Substitutions in a minibinder against a Moraxella DUF3168 protein

The target is a DUF3168 domain-containing protein from Moraxella.

Target sequence: MNLGQQLYPILSPLVGGRVFPMQRWEGADSANPYIIYSKVSSIPDNTMDGFSGHEYVRVQIDIYHEDYDELDALAIQVIDAISTGIPLSEFLNRQELPDDDTGLYRQSMDWQLWTST

Starting minibinder: SERRVRRLFYEEQEPVNLLTRLMNAGVESRAVDAAFDIIHENPGRASYEEMAQALEDVIRSVDERNRRNPEVREALAEIESNLAALRAVIAALQ

In silico complex, binder last:
Amino acid sequence: MNLGQQLYPILSPLVGGRVFPMQRWEGADSANPYIIYSKVSSIPDNTMDGFSGHEYVRVQIDIYHEDYDELDALAIQVIDAISTGIPLSEFLNRQELPDDDTGLYRQSMDWQLWTST
Amino acid sequence: SERRVRRLFYEEQEPVNLLTRLMNAGVESRAVDAAFDIIHENPGRASYEEMAQALEDVIRSVDERNRRNPEVREALAEIESNLAALRAVIAALQ
């Protein structure tokens, strides 16, 4: 199961389907809140018998919201959804970031996931 | 129309939601995996033809056992509708 197949089903209910890889694409639902996920790096799982077909993937998950308190509540829901919904998921950190240009509040999270290629 | 296809595929992500419904119903298919990658993880890079082929492959990949599940039949019927809309746009652009 690839990264999008793991993340989209568990995150989309939290944000009305507004989950996108890398950036919110042209023609997308422009409402808020929304979630961006980015594959930052991957490390192959190599065994004594060779590559297992799985990777440990470092994923950055950014959540955007118009309301600061609702953003924090959403972040907790995302953490719960990933930790219960994806086997072997590891929550690494999260941080609040200032919005660059849009007036939205943003939190960025780092996860390590076990995924297949 | 092309506006309807763009609303379904990019704004609403209807094909991705339908693929999710197949997965939730227990369908395991390499074509479903590939369609997810083409349609959700490469937005704007996949041509209408590539997306149409991905959906056609999904339909072809679902076996008789899975088709006995009404949830699978419903999702496939909606996928076929999305595919037909996409093919109409492809034909109009030729």

Every structure here is a computer model, and every statement about binding is a prediction rather than a measurement.

The first mutant is p.Tyr10Trp/p.Gln13Leu. Binder Tyr10 rests against target Trp25 and forms a backbone hydrogen bond with it, while binder Gln13 touches the same tryptophan and hydrogen-bonds to the target backbone at Gly17 and Val19. Predicted binding is greatly reduced, and no reliable complex emerges. Leucine cannot make glutamine's side-chain hydrogen bonds, though the bulkier Trp10 may also contribute.

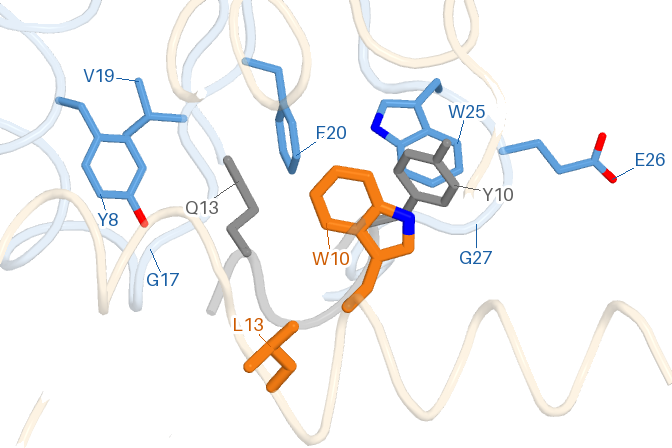
Substitutions p.Tyr10Trp/p.Gln13Leu near target Gly17, Val19 and Trp25, with old side chains gray, new ones orange and target residues blue. In every panel, a dashed line is a polar contact in that particular model; the text counts only contacts that most of the models share.

In p.Asn17Tyr/p.Thr20Gln, the binder gives up an asparagine that hydrogen-bonds to target Tyr8 and a threonine that lies against target Pro9. The mutant badly underperforms in silico. Its placement is uncertain, but both larger side chains could crowd the target helix.

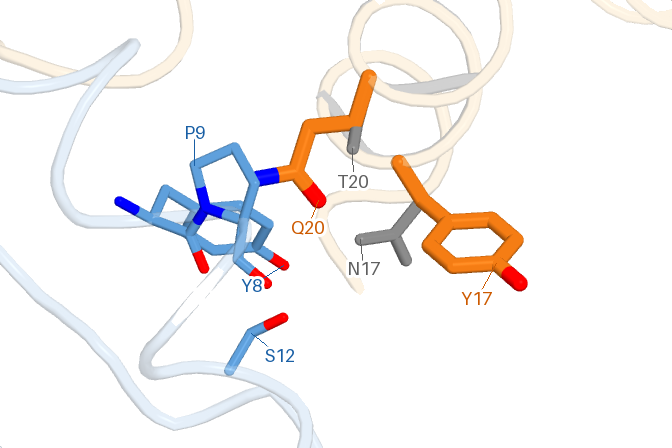
Substitutions p.Asn17Tyr/p.Thr20Gln, overlaid on the starting pose, near target Tyr8, Pro9 and Ser12.

Next, p.Val16Glu/p.Thr20Val changes the second binder helix where it meets target Tyr8 and Pro9, respectively. This is predicted to diminish binding sharply. Both contacts persist, but the binder shifts: its Arg3 gains a salt bridge to target Glu26, while its Tyr10, Glu11 and Gln13 lose hydrogen bonds to target Trp25, Gly27 and Gly17. A charge pressed against the Tyr8 ring is a plausible cause.

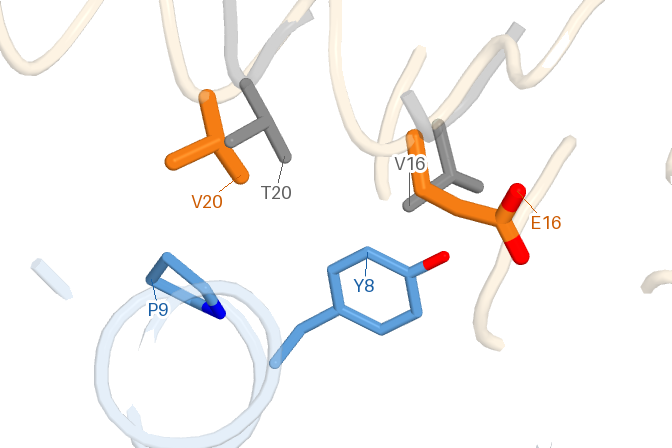
Substitutions p.Val16Glu/p.Thr20Val beside target Tyr8 and Pro9.

Mutant p.Gln13Glu/p.Asp33Pro alters the glutamine that bonds to the target backbone and an aspartate that hydrogen-bonds to target Asn2 and Gln5. Predicted binding falls steeply, with no dependable pose. Glutamate lacks the amide's hydrogen-bond donor, and proline may distort the binder's third helix.

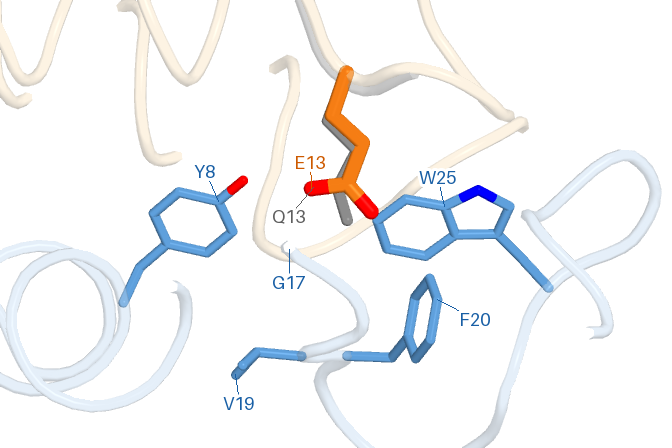
Substitution p.Gln13Glu, overlaid on the starting pose, near target Gly17, Val19 and Trp25.

With p.Tyr10Phe/p.Glu41His, the binder ring beside target Trp25 loses its hydroxyl, and histidine replaces a glutamate that hydrogen-bonds to the backbone of target Gly4. The pair underperforms in silico by a wide margin. No trustworthy pose is found, but losing an acid suited to the start of a target helix seems the more disruptive change.

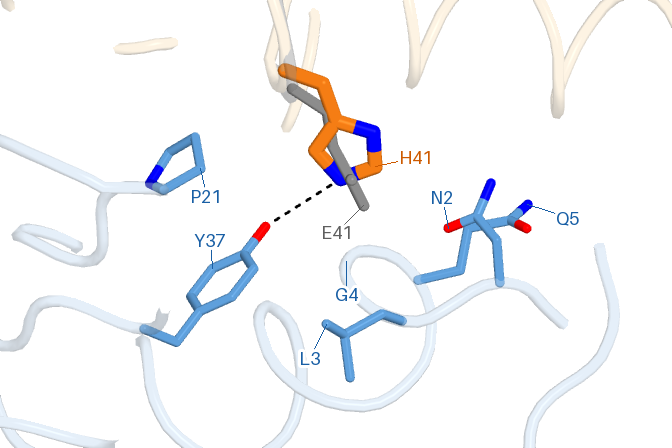
Substitution p.Glu41His near target Asn2, Gly4 and Tyr37.

In p.Glu11Asp/p.Val16Ser, both side chains shrink. Binder Glu11 pairs backbone to backbone with target Gly27 and touches target Asp29, and binder Val16 leans on target Tyr8. Predicted binding is much reduced, and the complex is poorly defined. Serine offers the ring little surface, and aspartate is less favorable in a helix, so either could be responsible.

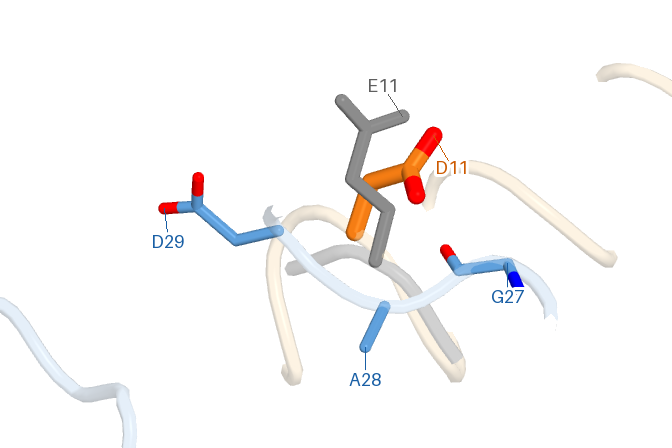
Substitution p.Glu11Asp, overlaid on the starting pose, beside target Gly27, Ala28 and Asp29.

Mutant p.Thr20Val/p.Pro43Ser revisits the threonine on target Pro9 and replaces a binder loop proline that touches target Pro21 and Trp25. It outperforms the starting design in silico and becomes the running best. Val20 reaches both Tyr8 and Pro9 of the target, Ser43 keeps the Trp25 contact, and binder Glu41 now lies against target Tyr37. Trading a hydroxyl for a methyl probably suits this nonpolar patch, though serine may share the credit. The result also points to Glu16 as the earlier liability.

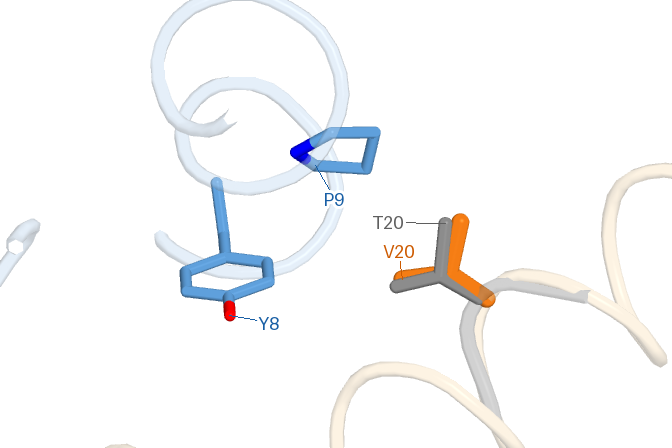
Substitution p.Thr20Val beside target Tyr8 and Pro9.

On this new background, p.Arg4Glu/p.Asn66His changes binder residues that make no lasting contact with the target. Predicted binding is reduced. The replacements also stay clear of the target, so contacts do not explain the result.

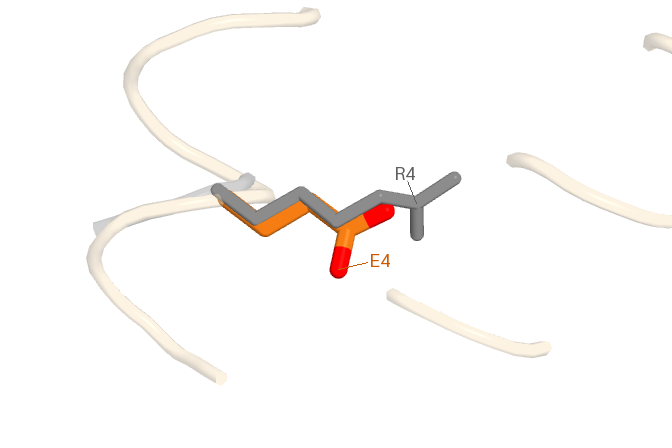
Substitution p.Arg4Glu, with no target residue near enough to draw.

Mutant p.Gln13Leu/p.His40Tyr combines loss of the backbone-binding glutamine with a change to the histidine that sits among target Tyr8, Pro21 and Trp25 and hydrogen-bonds to target Tyr37. It is predicted to diminish binding severely, and the binder finds no convincing position. Leu13 has now accompanied this outcome twice, which casts suspicion on it and leaves Tyr40 unjudged.

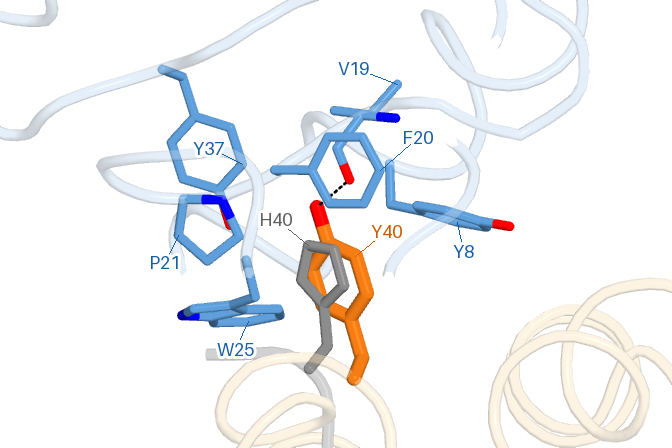
Substitution p.His40Tyr among target Tyr8, Val19, Pro21, Trp25 and Tyr37.

In p.Glu11Arg/p.Gln13Trp, arginine replaces the glutamate lying along target Gly27 to Asp29, and tryptophan replaces the glutamine by target Tyr8 and Trp25. The mutant heavily underperforms in silico and yields no credible complex. Tryptophan is probably too bulky to reproduce glutamine's backbone bonds, and the effect of the charge reversal cannot be separated out.

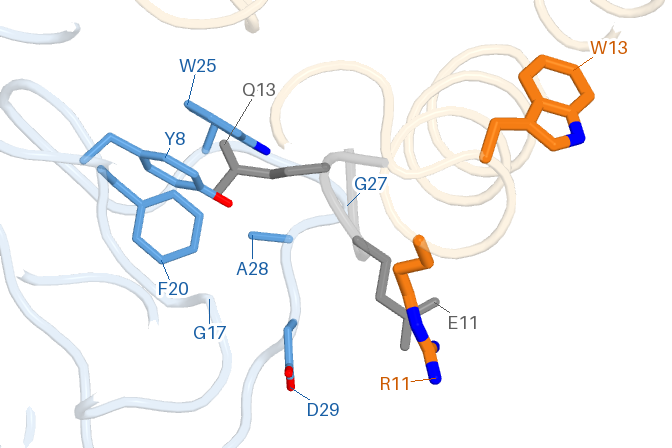
Substitutions p.Glu11Arg/p.Gln13Trp, overlaid on the running best's pose, near target Gly17, Trp25 and Asp29.

The neighboring substitutions p.His40Phe/p.Glu41Asp affect binder residues that both hydrogen-bond to target Tyr37, with Glu41 also bonding to the target Gly4 backbone. Predicted binding is reduced. Phe40 extends its packing to target Gly4, Val19 and Tyr37 but cannot hydrogen-bond, and the shorter Asp41 keeps only the Tyr37 bond. Binder Gln13 also lets go of target Tyr8 and Val19. Extra packing apparently fails to repay the lost polar contacts.

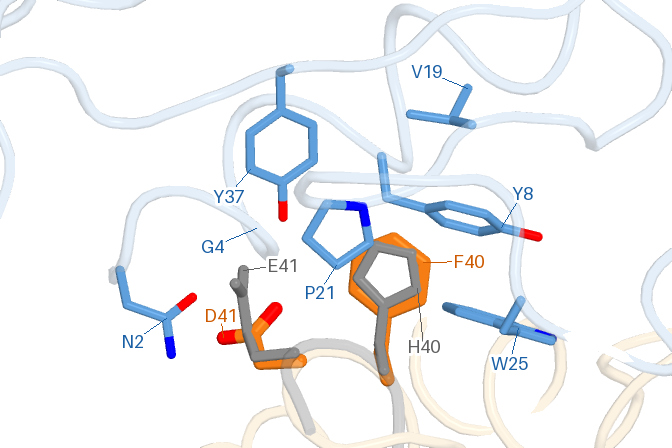
Substitutions p.His40Phe/p.Glu41Asp near target Gly4, Tyr8, Pro21 and Tyr37.

Mutant p.Val16Tyr/p.His40Gln changes two binder residues that touch target Tyr8. It is predicted to diminish binding markedly, with no settled pose. Tyrosine may be too large for position 16, while glutamine takes a ring out of a largely aromatic pocket.

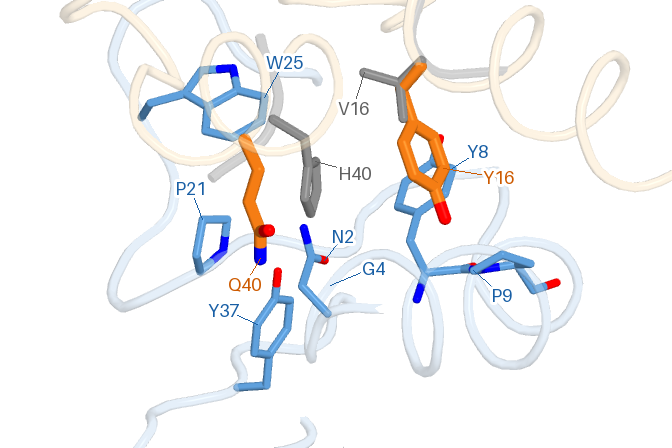
Substitutions p.Val16Tyr/p.His40Gln, overlaid on the running best's pose, near target Tyr8, Trp25 and Tyr37.

In p.Phe36Tyr/p.Asp37Gln, the original phenylalanine covers target Gly4, Gln5 and Tyr8, whereas the aspartate only grazes target Asn2. Predicted binding drops a long way. Without a reliable model the cause is uncertain, but a snug site may have no room for the added hydroxyl.

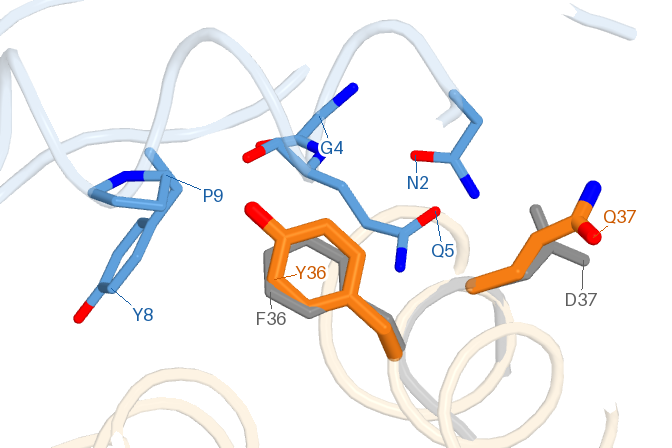
Substitutions p.Phe36Tyr/p.Asp37Gln, overlaid on the running best's pose, near target Asn2, Gly4, Gln5 and Tyr8.

Mutant p.Asn17Asp/p.Ser43Gly alters a hydrogen-bond partner of target Tyr8 and the serine against target Trp25. It underperforms the running best in silico. Asp17 keeps the bond, but Gly43 only brushes target Pro21 and Trp25. Binder Tyr10 and Glu11 lose their backbone bonds to the target loop, and binder Val20 leaves Tyr8. Removing the side chain at 43 may loosen the hold on that loop, although the new charge could also matter.

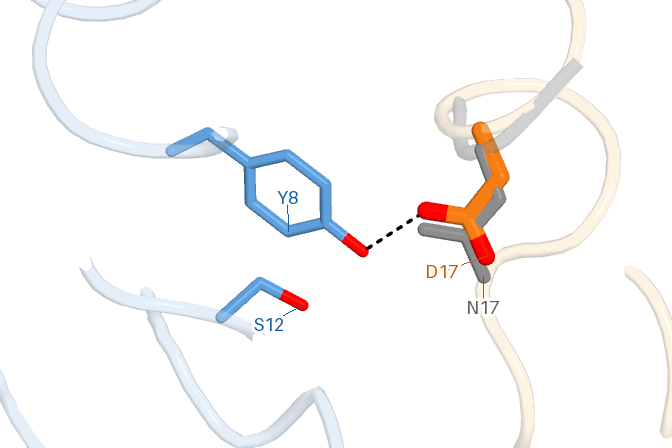
Substitution p.Asn17Asp near target Tyr8 and Ser12.

With p.Val32Leu/p.Ser43Ala, a binder valine lacking steady target contact grows, and the serine on target Trp25 loses its hydroxyl. Predicted binding is improved, and both substitutions join the running best. Leu32 just reaches target Gln5 and Ala43 stays on Trp25, although binder Gln13 loses its bond to target Val19. A methyl may suit the tryptophan ring, but the contacts do not clearly account for the gain.

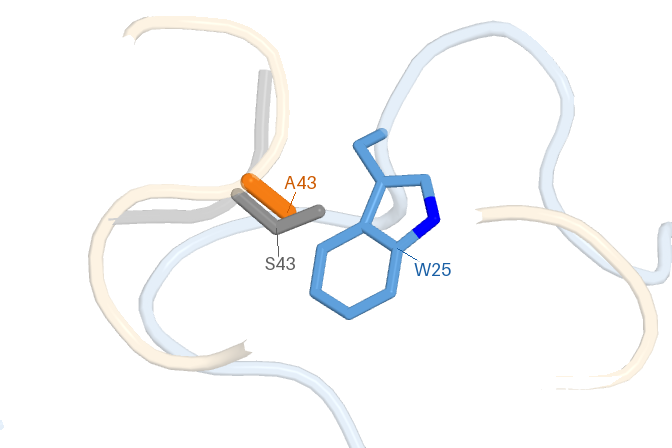
Substitution p.Ser43Ala beside target Trp25.

Mutant p.Asp33Glu/p.Glu41Tyr lengthens the binder acid bonded to target Gln5 and replaces the one bonded to target Gly4 and Tyr37. It greatly underperforms in silico, leaving the pose unresolved. Both changes probably disturb hydrogen bonds that depend on side-chain reach.

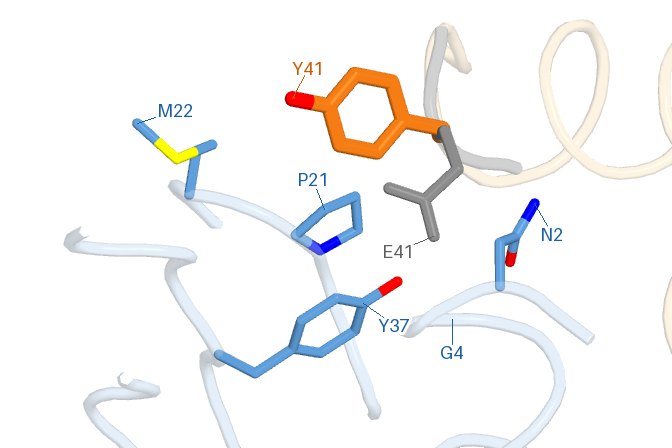
Substitution p.Glu41Tyr near target Gly4, Pro21 and Tyr37.

In p.Val16Thr/p.His40Tyr, the binder valine on target Tyr8 changes along with the histidine bonded to target Tyr37. The pair is predicted to boost binding and is carried forward as the running best. Thr16, shaped like valine, stays on Tyr8. Tyr40 fits against target Gly4, Tyr8, Pro21, Trp25 and Tyr37 and hydrogen-bonds to the target Val19 backbone, while binder Gln13 and Glu41 stop packing against Tyr8 and Tyr37, respectively. Tyrosine seems to offer broad packing plus a bond that phenylalanine cannot make, though its effect is not isolated. Its earlier poor showing probably reflects Leu13.

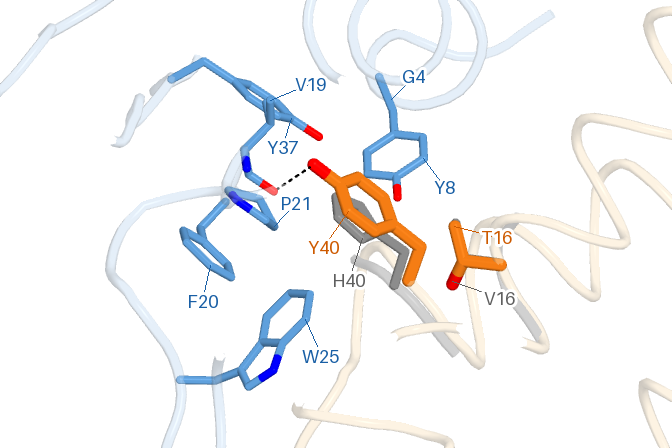
Substitutions p.Val16Thr/p.His40Tyr near target Tyr8, Val19, Pro21, Trp25 and Tyr37.

Mutant p.Asn17Met/p.Glu41Phe puts nonpolar side chains where the binder hydrogen-bonds to target Tyr8, Gly4 and Tyr37. Predicted binding is strongly reduced. Met17 rests on Tyr8 and Phe41 on target Pro21, but the hydrogen bonds vanish and binder Tyr40 loses touch with Gly4. Nonpolar contact appears to be a poor replacement here.

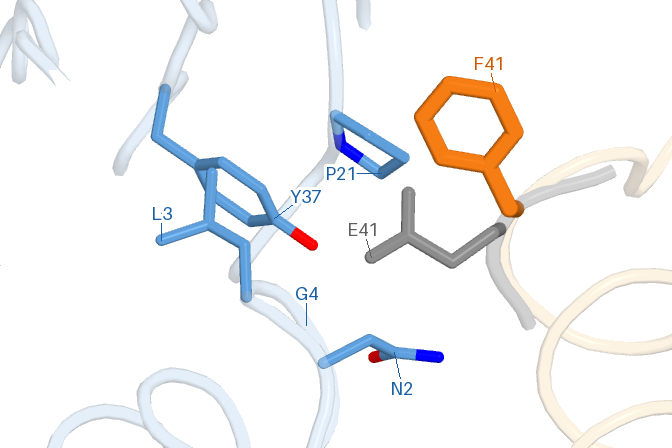
Substitution p.Glu41Phe near target Gly4, Pro21 and Tyr37.

The best design overall is p.Val16Thr/p.Thr20Val/p.Val32Leu/p.His40Tyr/p.Pro43Ala, which far outperforms the starting design in silico and has a confidently modeled interface.

Final minibinder: SERRVRRLFYEEQEPTNLLVRLMNAGVESRALDAAFDIIYENAGRASYEEMAQALEDVIRSVDERNRRNPEVREALAEIESNLAALRAVIAALQ

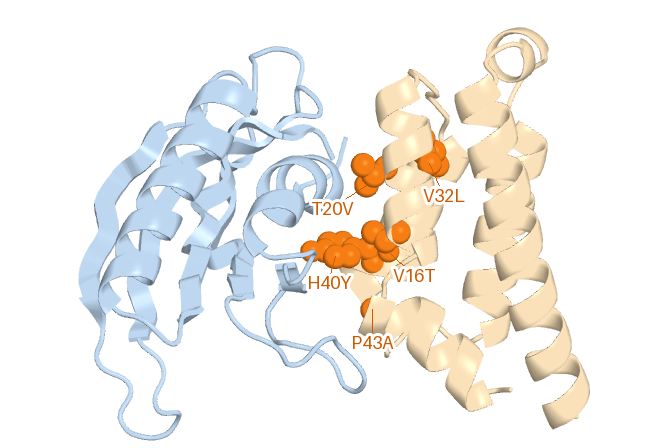
The final complex, with the target pale blue, the binder pale orange and side chains that differ from the start as orange spheres.

Because the substitutions come in pairs, preferences at single positions remain inferences. The predictions favor a binder that covers the target helix from Gly4 to Pro9 with close-fitting side chains: valine or threonine at binder position 16, valine at 20, methionine at 23 and phenylalanine at 36. They favor tyrosine at 40, where a ring fills the target pocket of Tyr8, Pro21, Trp25 and Tyr37 and a hydroxyl reaches the Val19 backbone. At 43 they favor a small side chain such as alanine against target Trp25, accompanied by leucine at 32.

The models also favor keeping the binder's polar anchors: Gln13 for the target Gly17 backbone, Asn17 for target Tyr8, Asp33 for target Gln5 and Glu41 for target Gly4 and Tyr37, with the backbones of Tyr10 and Glu11 holding the target's Trp25 loop. Every mutant that replaces Gln13, Asn17 or Glu41 has reduced predicted binding. The changes to avoid, on these predictions, are trading those anchors for nonpolar bulk, putting an acid or a large ring at 16, and stripping position 43 down to glycine.